The target was a helix-turn-helix domain protein from Chrysiogenaceae.

Target sequence: MSSKKSPIHPLYQYRVFRDLTQEHIAKSIGVSRAHISGIERGTHVPSKKLAQAIEQATIGVVKAEDILLFHDHYSEENSKPK

Starting nanobody (both chains numbered sequentially, without an antibody scheme): QVQLVESGGGLVQAGGSLRLSCAASGLTSSSYTLGWFRQAPGKEREFVAAINKRGRTLYADSVKGRFTISRDNSKNTQYLQMNSLKPEDTAVYYCAADRPRRNSPLLPDTYWGQGTQVTVSS

Modelled complex:
């Protein structure tokens, strides 16, 4: 049985699905490429405003709510399990 | 010049099926990510389904298991098979095609069809 069950970030799924680079996303919303990488890995917590900008940049395919829920889910899985 | 033309819309009873088609001209659809969006009266346009250049698909949760997107690159056409239709599926359906622009920091332009009405009666 595997203990490695990290969810895949919805922005990562969309970006790869569309053959977009992290640079495409970063430049579109005015953040660094490293910032996008951290969001996709779950090591950076996007603000609500940034999550909304991502939703707008993806024409509604990636929902801000799902981005913010990923952070909550990732934090529970990796930082404070019982 | 790019043109996307939807067909196959209409009136259908709940539980029924429809197949939408979207024929493209002025572009080679195999080079694009293809998709469907819909807009119901008084609501914002929402994502329905997409299929990328490699044939991988993505669906909105509300249609997963009922709708199937496909493409036929030889006919420059994409399809949306809609099964188990519900009144909530009533909307104008738009096909879309996009791809990243080369060497641009901007997200790709999206080409849109004119829309086809789907009405699901109870």
């Amino acid at each position: 049985m595997s203990s490695k069950k990290s969810p895949i970030h919805p922005l990562y799924q969309y970006r790869v699905f569309r053959d977009l680079t992290q640079e495409h996303i970063a430049k579109s919303i005015g953040v660094s490429r490293a910032h996008i990488s951290g969001i996709e890995r779950g090591t950076h917590v996007p603000s609500k405003k940034l999550a909304q900008a991502i939703e707008q940049a993806t024409i509604g395919v990636v929902k801000a709510e799902d981005i913010l829920l990923f952070h909550d889910h990732y934090s529970e899985e990796n930082s404070k399990p019982k | 010049q790019v043109q996307l033309v939807e067909s196959g819309g209409g009136l259908v009873q709940a539980g029924g099926s429809l197949r939408l088609s979207c024929a493209a001209s002025g572009l080679t659809s195999s080079s694009y990510t293809l998709g469907w969006f819909r807009q119901a009266p008084g609501k914002e346009r929402e994502f329905v389904a997409a299929i990328n250049k490699r044939g991988r698909t993505l669906y909105a949760d509300s249609v997963k298991g009922r709708f199937t997107i496909s493409r036929d690159n030889s006919k420059n056409t994409q399809y949306l098979q809609m099964n188990s239709l519900k009144p909530e599926d009533t909307a104008v359906y738009y096909c879309a095609a996009d791809r990243p622009r080369r060497n641009s920091p901007l997200l790709p332009d999206t080409y849109w069809g004119q829309g086809t009405q789907v009405t699901v009666s109870s």

All structures and binding outcomes described here were predicted by computation, and none was measured.

## Mutant 1: P105W

Regarding the target, the P105W variant was predicted to be about as good a binder as the running best, which was the starting design. This CDR3 proline only grazed target H24 and S28, and tryptophan did the same. The larger ring apparently found no additional surface to cover, and the swap was not kept.

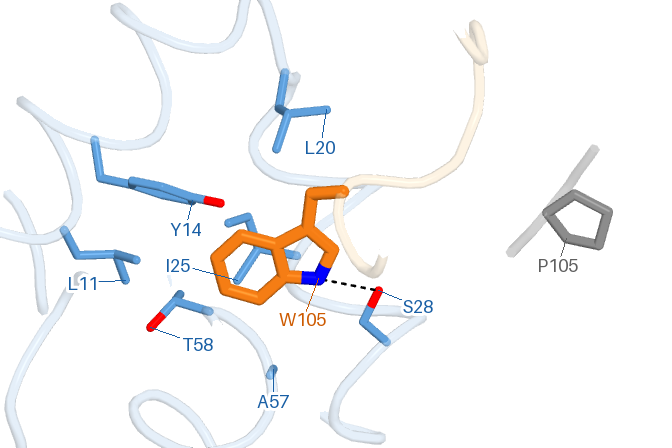
P105W near target residues including L20, I25 and S28, with the old binder overlaid on the new pose, the old side chain gray, the new one orange and the target blue. These views use one predicted model apiece and draw its polar contacts as dashes; the text goes by what most predictions agree on, which may be fewer bonds.

## Mutant 2: T33Q

With T33Q in place, the binder appeared in the models to match the running best. In CDR1, T33 had rested against F17 and R18 on a target helix. Glutamine stayed against R18 and formed a hydrogen bond with it, but no longer packed against F17. The gain and loss may have cancelled, and threonine was retained.

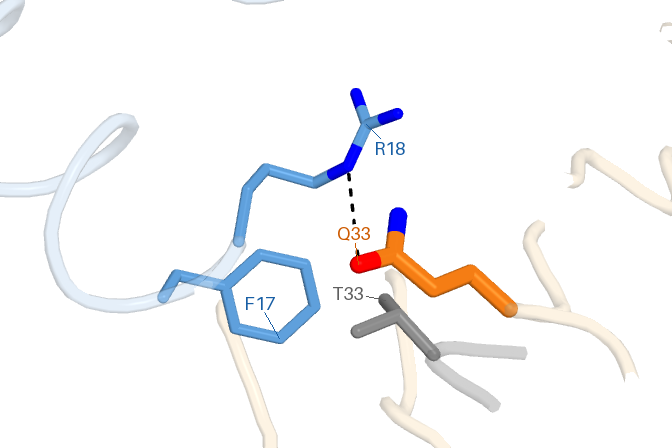
T33Q beside target F17 and R18.

## Mutant 3: L107G

L107G was predicted to be neutral for binding. The CDR3 leucine had lain against target A57, whereas glycine made no persistent contact. This small hydrophobic contact therefore seemed dispensable, although removing it brought no advantage and the leucine stayed.

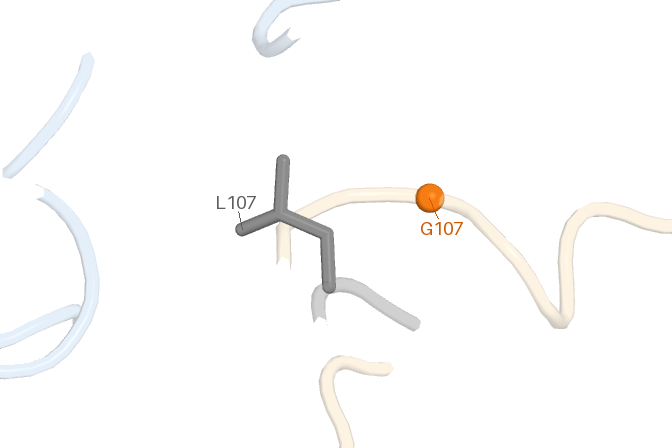
L107G, with the old binder overlaid on the new pose and no target residue near enough to draw.

## Mutant 4: T33H/A50I/R101L

The predicted effect of T33H/A50I/R101L on binding was negative, and the mutant could not be placed reliably on the target. Binder T33 had contacted target F17 and R18, A50 in CDR2 had also touched F17, and R101 in CDR3 had no stable partner. Two larger side chains may have crowded F17, but no single swap could be blamed. All three were dropped.

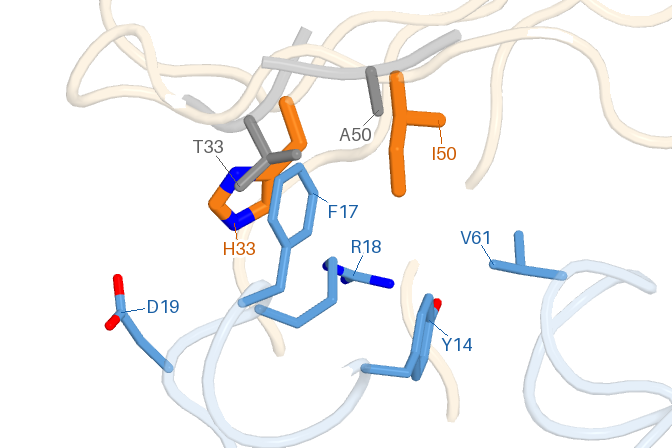
T33H and A50I near target Y14, F17, R18, D19 and V61.

## Mutant 5: L58Q

Modeling suggested that, upon L58Q, the binder lost much of its affinity for the target, and no dependable complex emerged. L58 in CDR2 had packed against the aromatic ring of target F17. Glutamine is of similar size but ends in a polar amide, so the loss probably reflected a need for a nonpolar surface beside that ring. Leucine was retained.

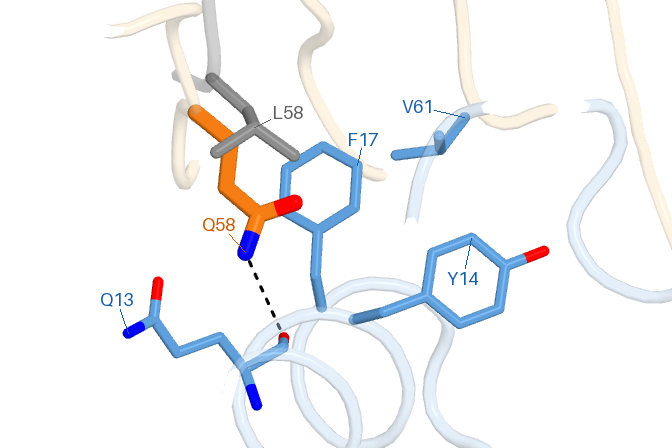
L58Q near target Q13, Y14, F17 and V61.

## Mutant 6: P100I

Regarding the target, the P100I variant was a better predicted binder than the running best. The CDR3 proline had only brushed target R18, whereas isoleucine packed against both R18 and the nearby loop residue L20. Its branched hydrocarbon side chain plausibly suited the leucine and the aliphatic stem of the arginine, and removing proline may also have relaxed the backbone. This mutant became the running best.

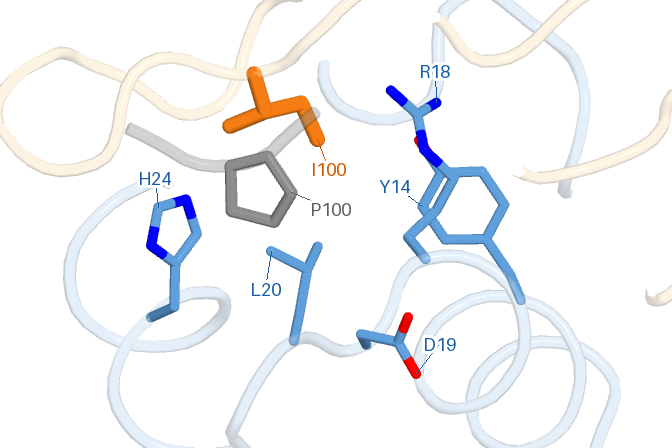
P100I near target Y14, R18, D19, L20 and H24.

## Mutant 7: D98E

With D98E in place, the binder was predicted to underperform the running best. D98 in CDR3 had formed a salt bridge with target R18, which glutamate preserved while also reaching target I59. Elsewhere, binder P108 lost its contact with I59 and binder P105 gained one with target H24. The extra methylene may have shifted CDR3 unfavorably despite the conserved charge, and the swap was discarded.

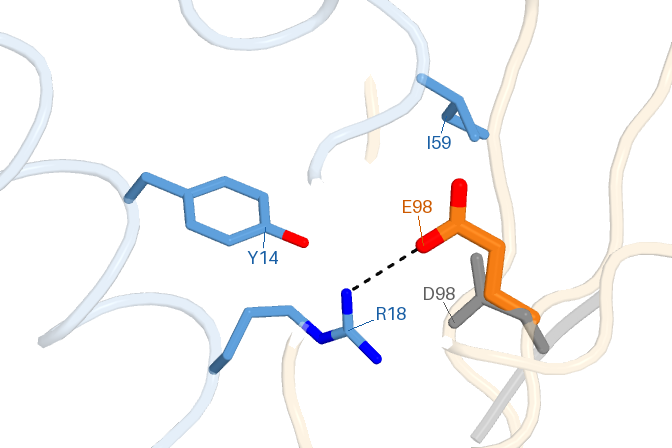
D98E near target Y14, R18 and I59.

## Mutant 8: L58K

L58K was predicted to be highly unfavorable for binding, and left the binding mode uncertain. Lysine put a charged amine where the binder's leucine had covered target F17, and its hydrocarbon stem was apparently no substitute. Like L58Q, this result pointed to a hydrophobic requirement, and leucine again stayed.

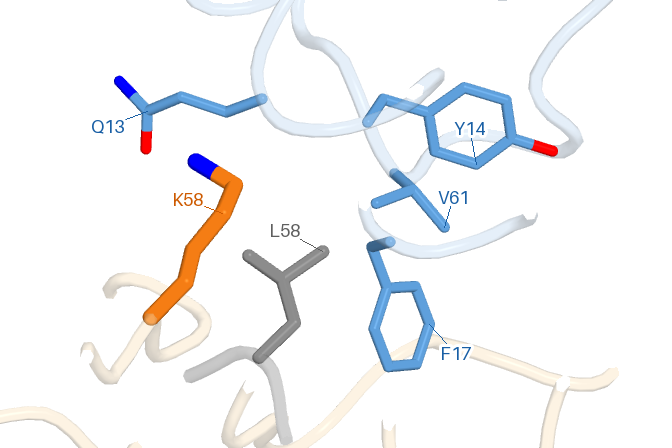
L58K near target Q13, Y14, F17 and V61.

## Mutant 9: I51L/R54F/D98R

The computed effect of I51L/R54F/D98R on binding was strongly negative, with no reliable placement on the target. In CDR2, I51 had only skimmed target F17, while R54 had formed a salt bridge with target D19. The mutant gave up both that pairing and the one between binder D98 and target R18, and it introduced a positive charge near R18. Repulsion was a plausible contributor, but the swaps were not separated and none was kept.

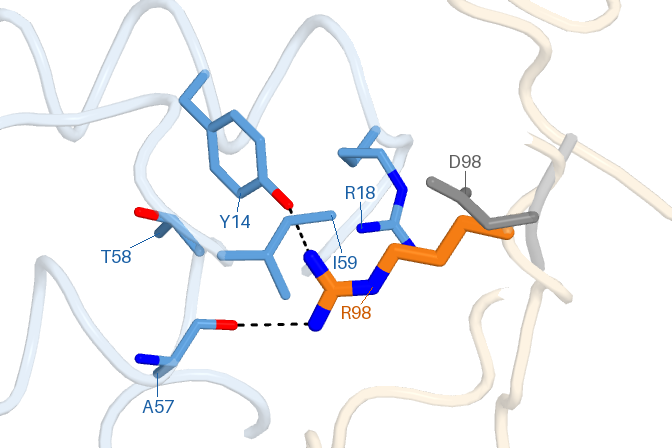
D98R near target Y14, R18, A57, T58 and I59.

## Mutant 10: R54D

Modeling suggested that, upon R54D, the binder retained its affinity for the target. The swap replaced the salt bridge to target D19 with two negative charges in close proximity. However, binder R56 formed a new salt bridge with D19, which may have compensated. R54 thus appeared replaceable, at least with another arginine nearby, but the running best was unchanged.

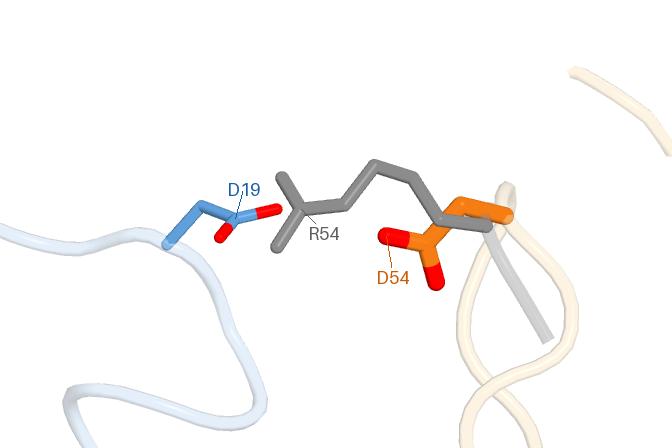
R54D beside target D19.

## Mutant 11: R101M

Regarding the target, the R101M variant was expected to be a worse binder than the running best. The CDR3 arginine had made no lasting target contact, and methionine only grazed target H24, while binder K53 gained a salt bridge with target D19. These contacts did not explain the decline. Arginine was retained.

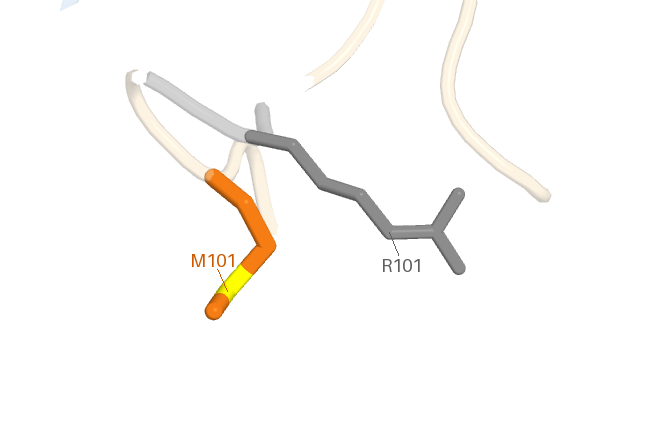
R101M, with the old binder overlaid on the new pose and no target residue within drawing range.

## Mutant 12: N52F

With N52F in place, the binder appeared in the models to fall far short of the running best, and its position on the target was unresolved. N52 in CDR2 had both packed against target F17 and formed a hydrogen bond with its backbone. A phenyl ring cannot make that bond and needs more room, either of which could have accounted for the loss. The swap was rejected.

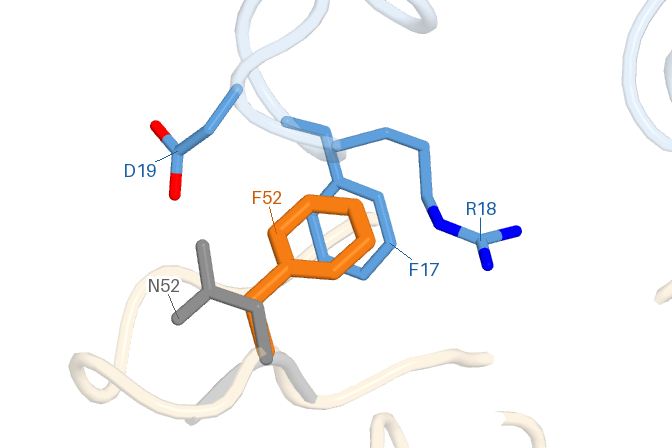
N52F near target F17, R18 and D19, with the mutant overlaid on the earlier design's pose.

## Mutant 13: L58Y/D98E/I100P

L58Y/D98E/I100P was predicted to be very unfavorable for binding and gave no trustworthy complex. It placed a larger, hydroxyl-bearing ring where binder L58 had met target F17, lengthened the acid that had paired with target R18, and removed the isoleucine lying against target R18 and L20. Earlier comparisons had already disfavored E98 and P100, so the tyrosine's share was unknown. None of the swaps was carried forward.

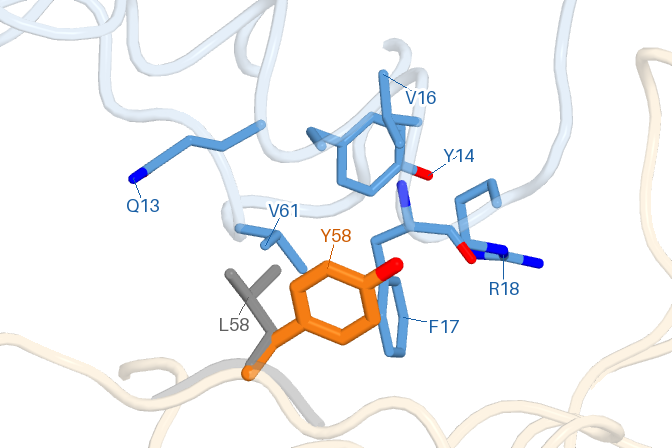
L58Y near target residues including Q13, F17 and V61, with the mutant overlaid on the earlier design's pose.

## Mutant 14: N52L/L58R/L106P

The modeled effect of N52L/L58R/L106P on binding was severely negative, and no pose could be assigned with confidence. The first two swaps removed the side chain bonded to the backbone of target F17 and brought a charge beside its ring. In CDR3, L106 had packed against target H24, I25, S28 and A57, and its backbone had formed a hydrogen bond with S28. Proline, which is shorter and lacks a backbone amide hydrogen, could have disturbed both interactions. Any of the three might have been responsible, and all were dropped.

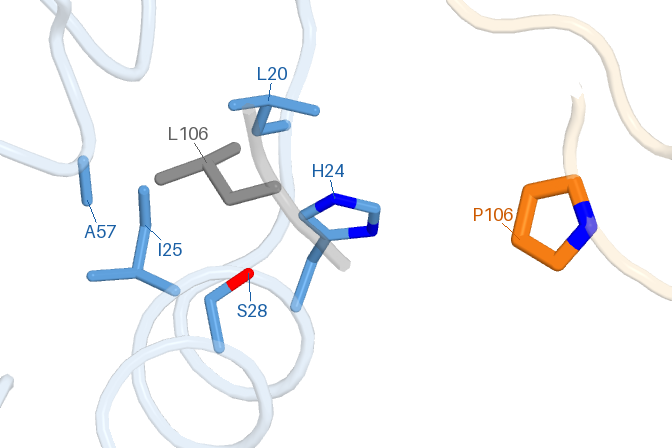
L106P near target L20, H24, I25, S28 and A57, with the mutant overlaid on the earlier design's pose.

## Mutant 15: T33W/N52L/P105T

Modeling suggested that, upon T33W/N52L/P105T, the binder lost a great deal of affinity for the target, with no credible bound arrangement. Binder T33 and N52 had both contacted target F17, whereas P105 had made only glancing contact with target S28. Since position 105 had tolerated tryptophan, added bulk at 33 and the missing hydrogen bond at 52 were the likelier causes, although neither was isolated. The mutant was set aside.

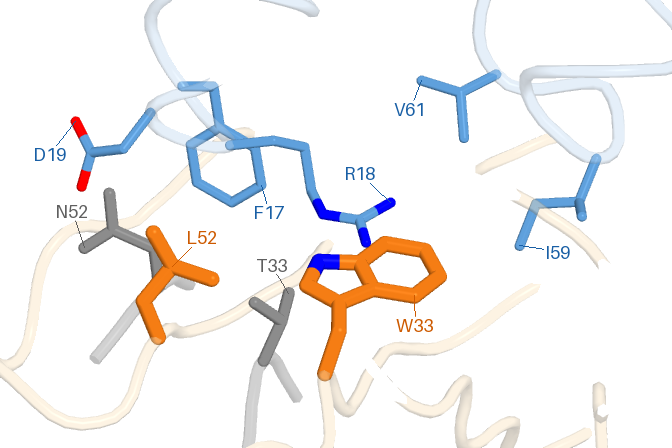
T33W and N52L near target F17, R18, D19, I59 and V61.

## Mutant 16: N52Q/D98F/L106D

Regarding the target, the N52Q/D98F/L106D variant was a far worse predicted binder than the running best and could not be positioned reliably. Glutamine lengthened the amide that had bonded to the backbone of target F17, and phenylalanine removed the salt bridge partner of target R18. Aspartate put a charge where binder L106 had covered a largely nonpolar patch including target I25 and A57. Each change could have been costly, and none was kept.

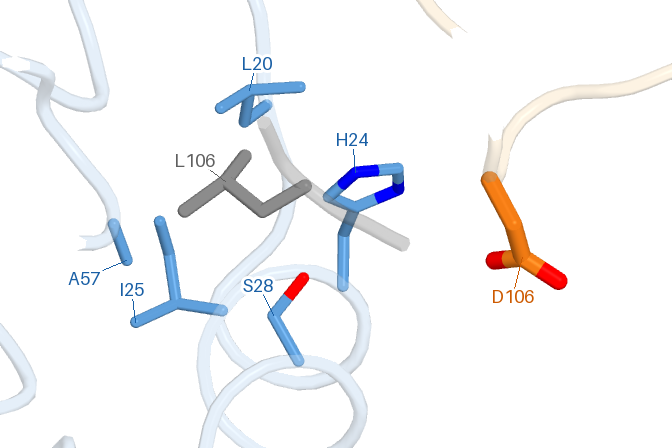
L106D near target L20, H24, I25, S28 and A57, with the mutant overlaid on the earlier design's pose.

## Mutant 17: T33R

With T33R in place, the binder was computed to underperform the running best, in which T33 packed only against target F17. Arginine contacted both F17 and R18 but brought its positive charge close to that of R18, and binder I100 lost its contact with target L20. Repulsion and the lost packing probably outweighed the added contact, and the swap was not kept.

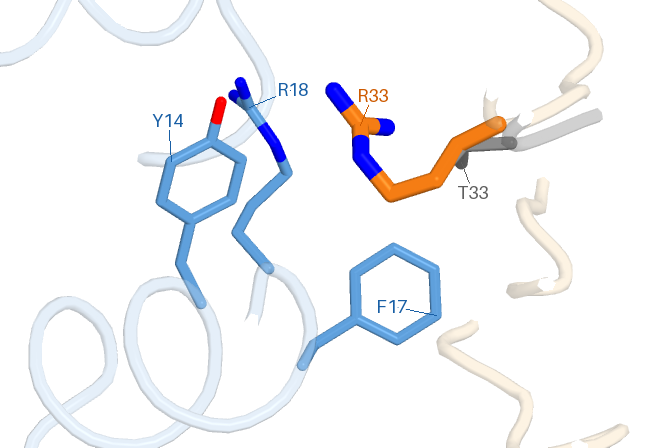
T33R near target Y14, F17 and R18.

## Mutant 18: T33D/R56G/D98S

T33D/R56G/D98S was predicted to be highly favorable for binding. Aspartate at binder position 33 kept the contact with target F17, and it also packed against target R18 and formed a salt bridge with it. Serine at 98 replaced the former salt bridge to R18 with a hydrogen bond, and binder P108 newly packed against the same arginine. In CDR2, R56 had only brushed target V16 and F17, and glycine retained a slight contact with F17.

The acidic partner of R18 had thus moved from CDR3 to CDR1, perhaps allowing the binder to enclose it more snugly. This reading agreed with the decline seen for T33R, but none of the three swaps was tested alone. The mutant became the running best.

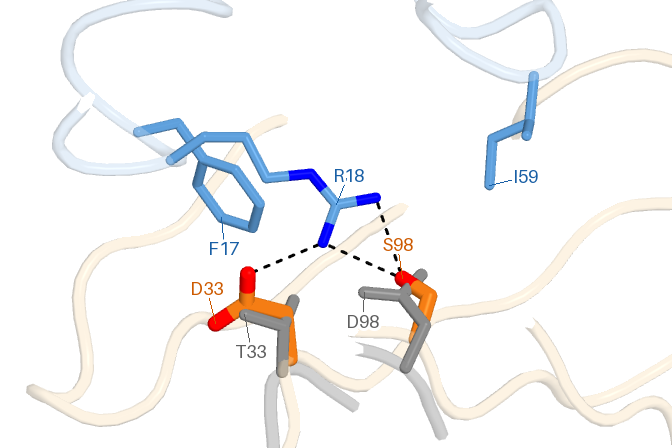
T33D and D98S near target F17, R18 and I59.

## Preferences of the target

The best design overall was T33D/R56G/D98S/P100I, which had a confidently modeled interface and was predicted to bind far better than the starting nanobody.

Final sequence: QVQLVESGGGLVQAGGSLRLSCAASGLTSSSYDLGWFRQAPGKEREFVAAINKRGGTLYADSVKGRFTISRDNSKNTQYLQMNSLKPEDTAVYYCAASRIRRNSPLLPDTYWGQGTQVTVSS

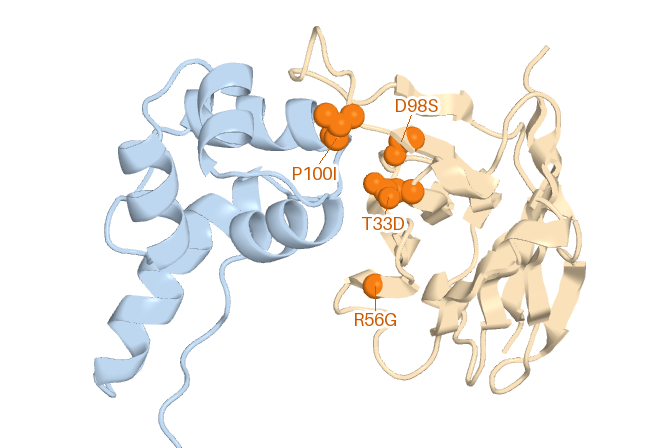
The final complex, with the target pale blue, the binder pale orange and side chains that differ from the start shown as orange spheres.

The predictions favored an interface centered on target F17 and R18. Around F17, they favored a nonpolar leucine at binder position 58 and a compact asparagine at 52 that bonded to the target backbone, with alanine retained at 50. Around R18, the best combination was an acid at 33, a small hydrogen-bonding residue at 98 and a branched hydrophobe at 100 that also reached target L20.

Binder F37, F47 and P108 provided further nonpolar contacts with target I59 and V61, although these were never varied, and L106 lay against target S28 but was changed only in combinations. Positions 54, 105 and 107 each tolerated the one swap tried alone. The predictions argued against polar or charged residues at 58, an aromatic ring at 52, a positive charge beside target R18, glutamate at 98 and, for reasons that remained unclear, methionine at 101.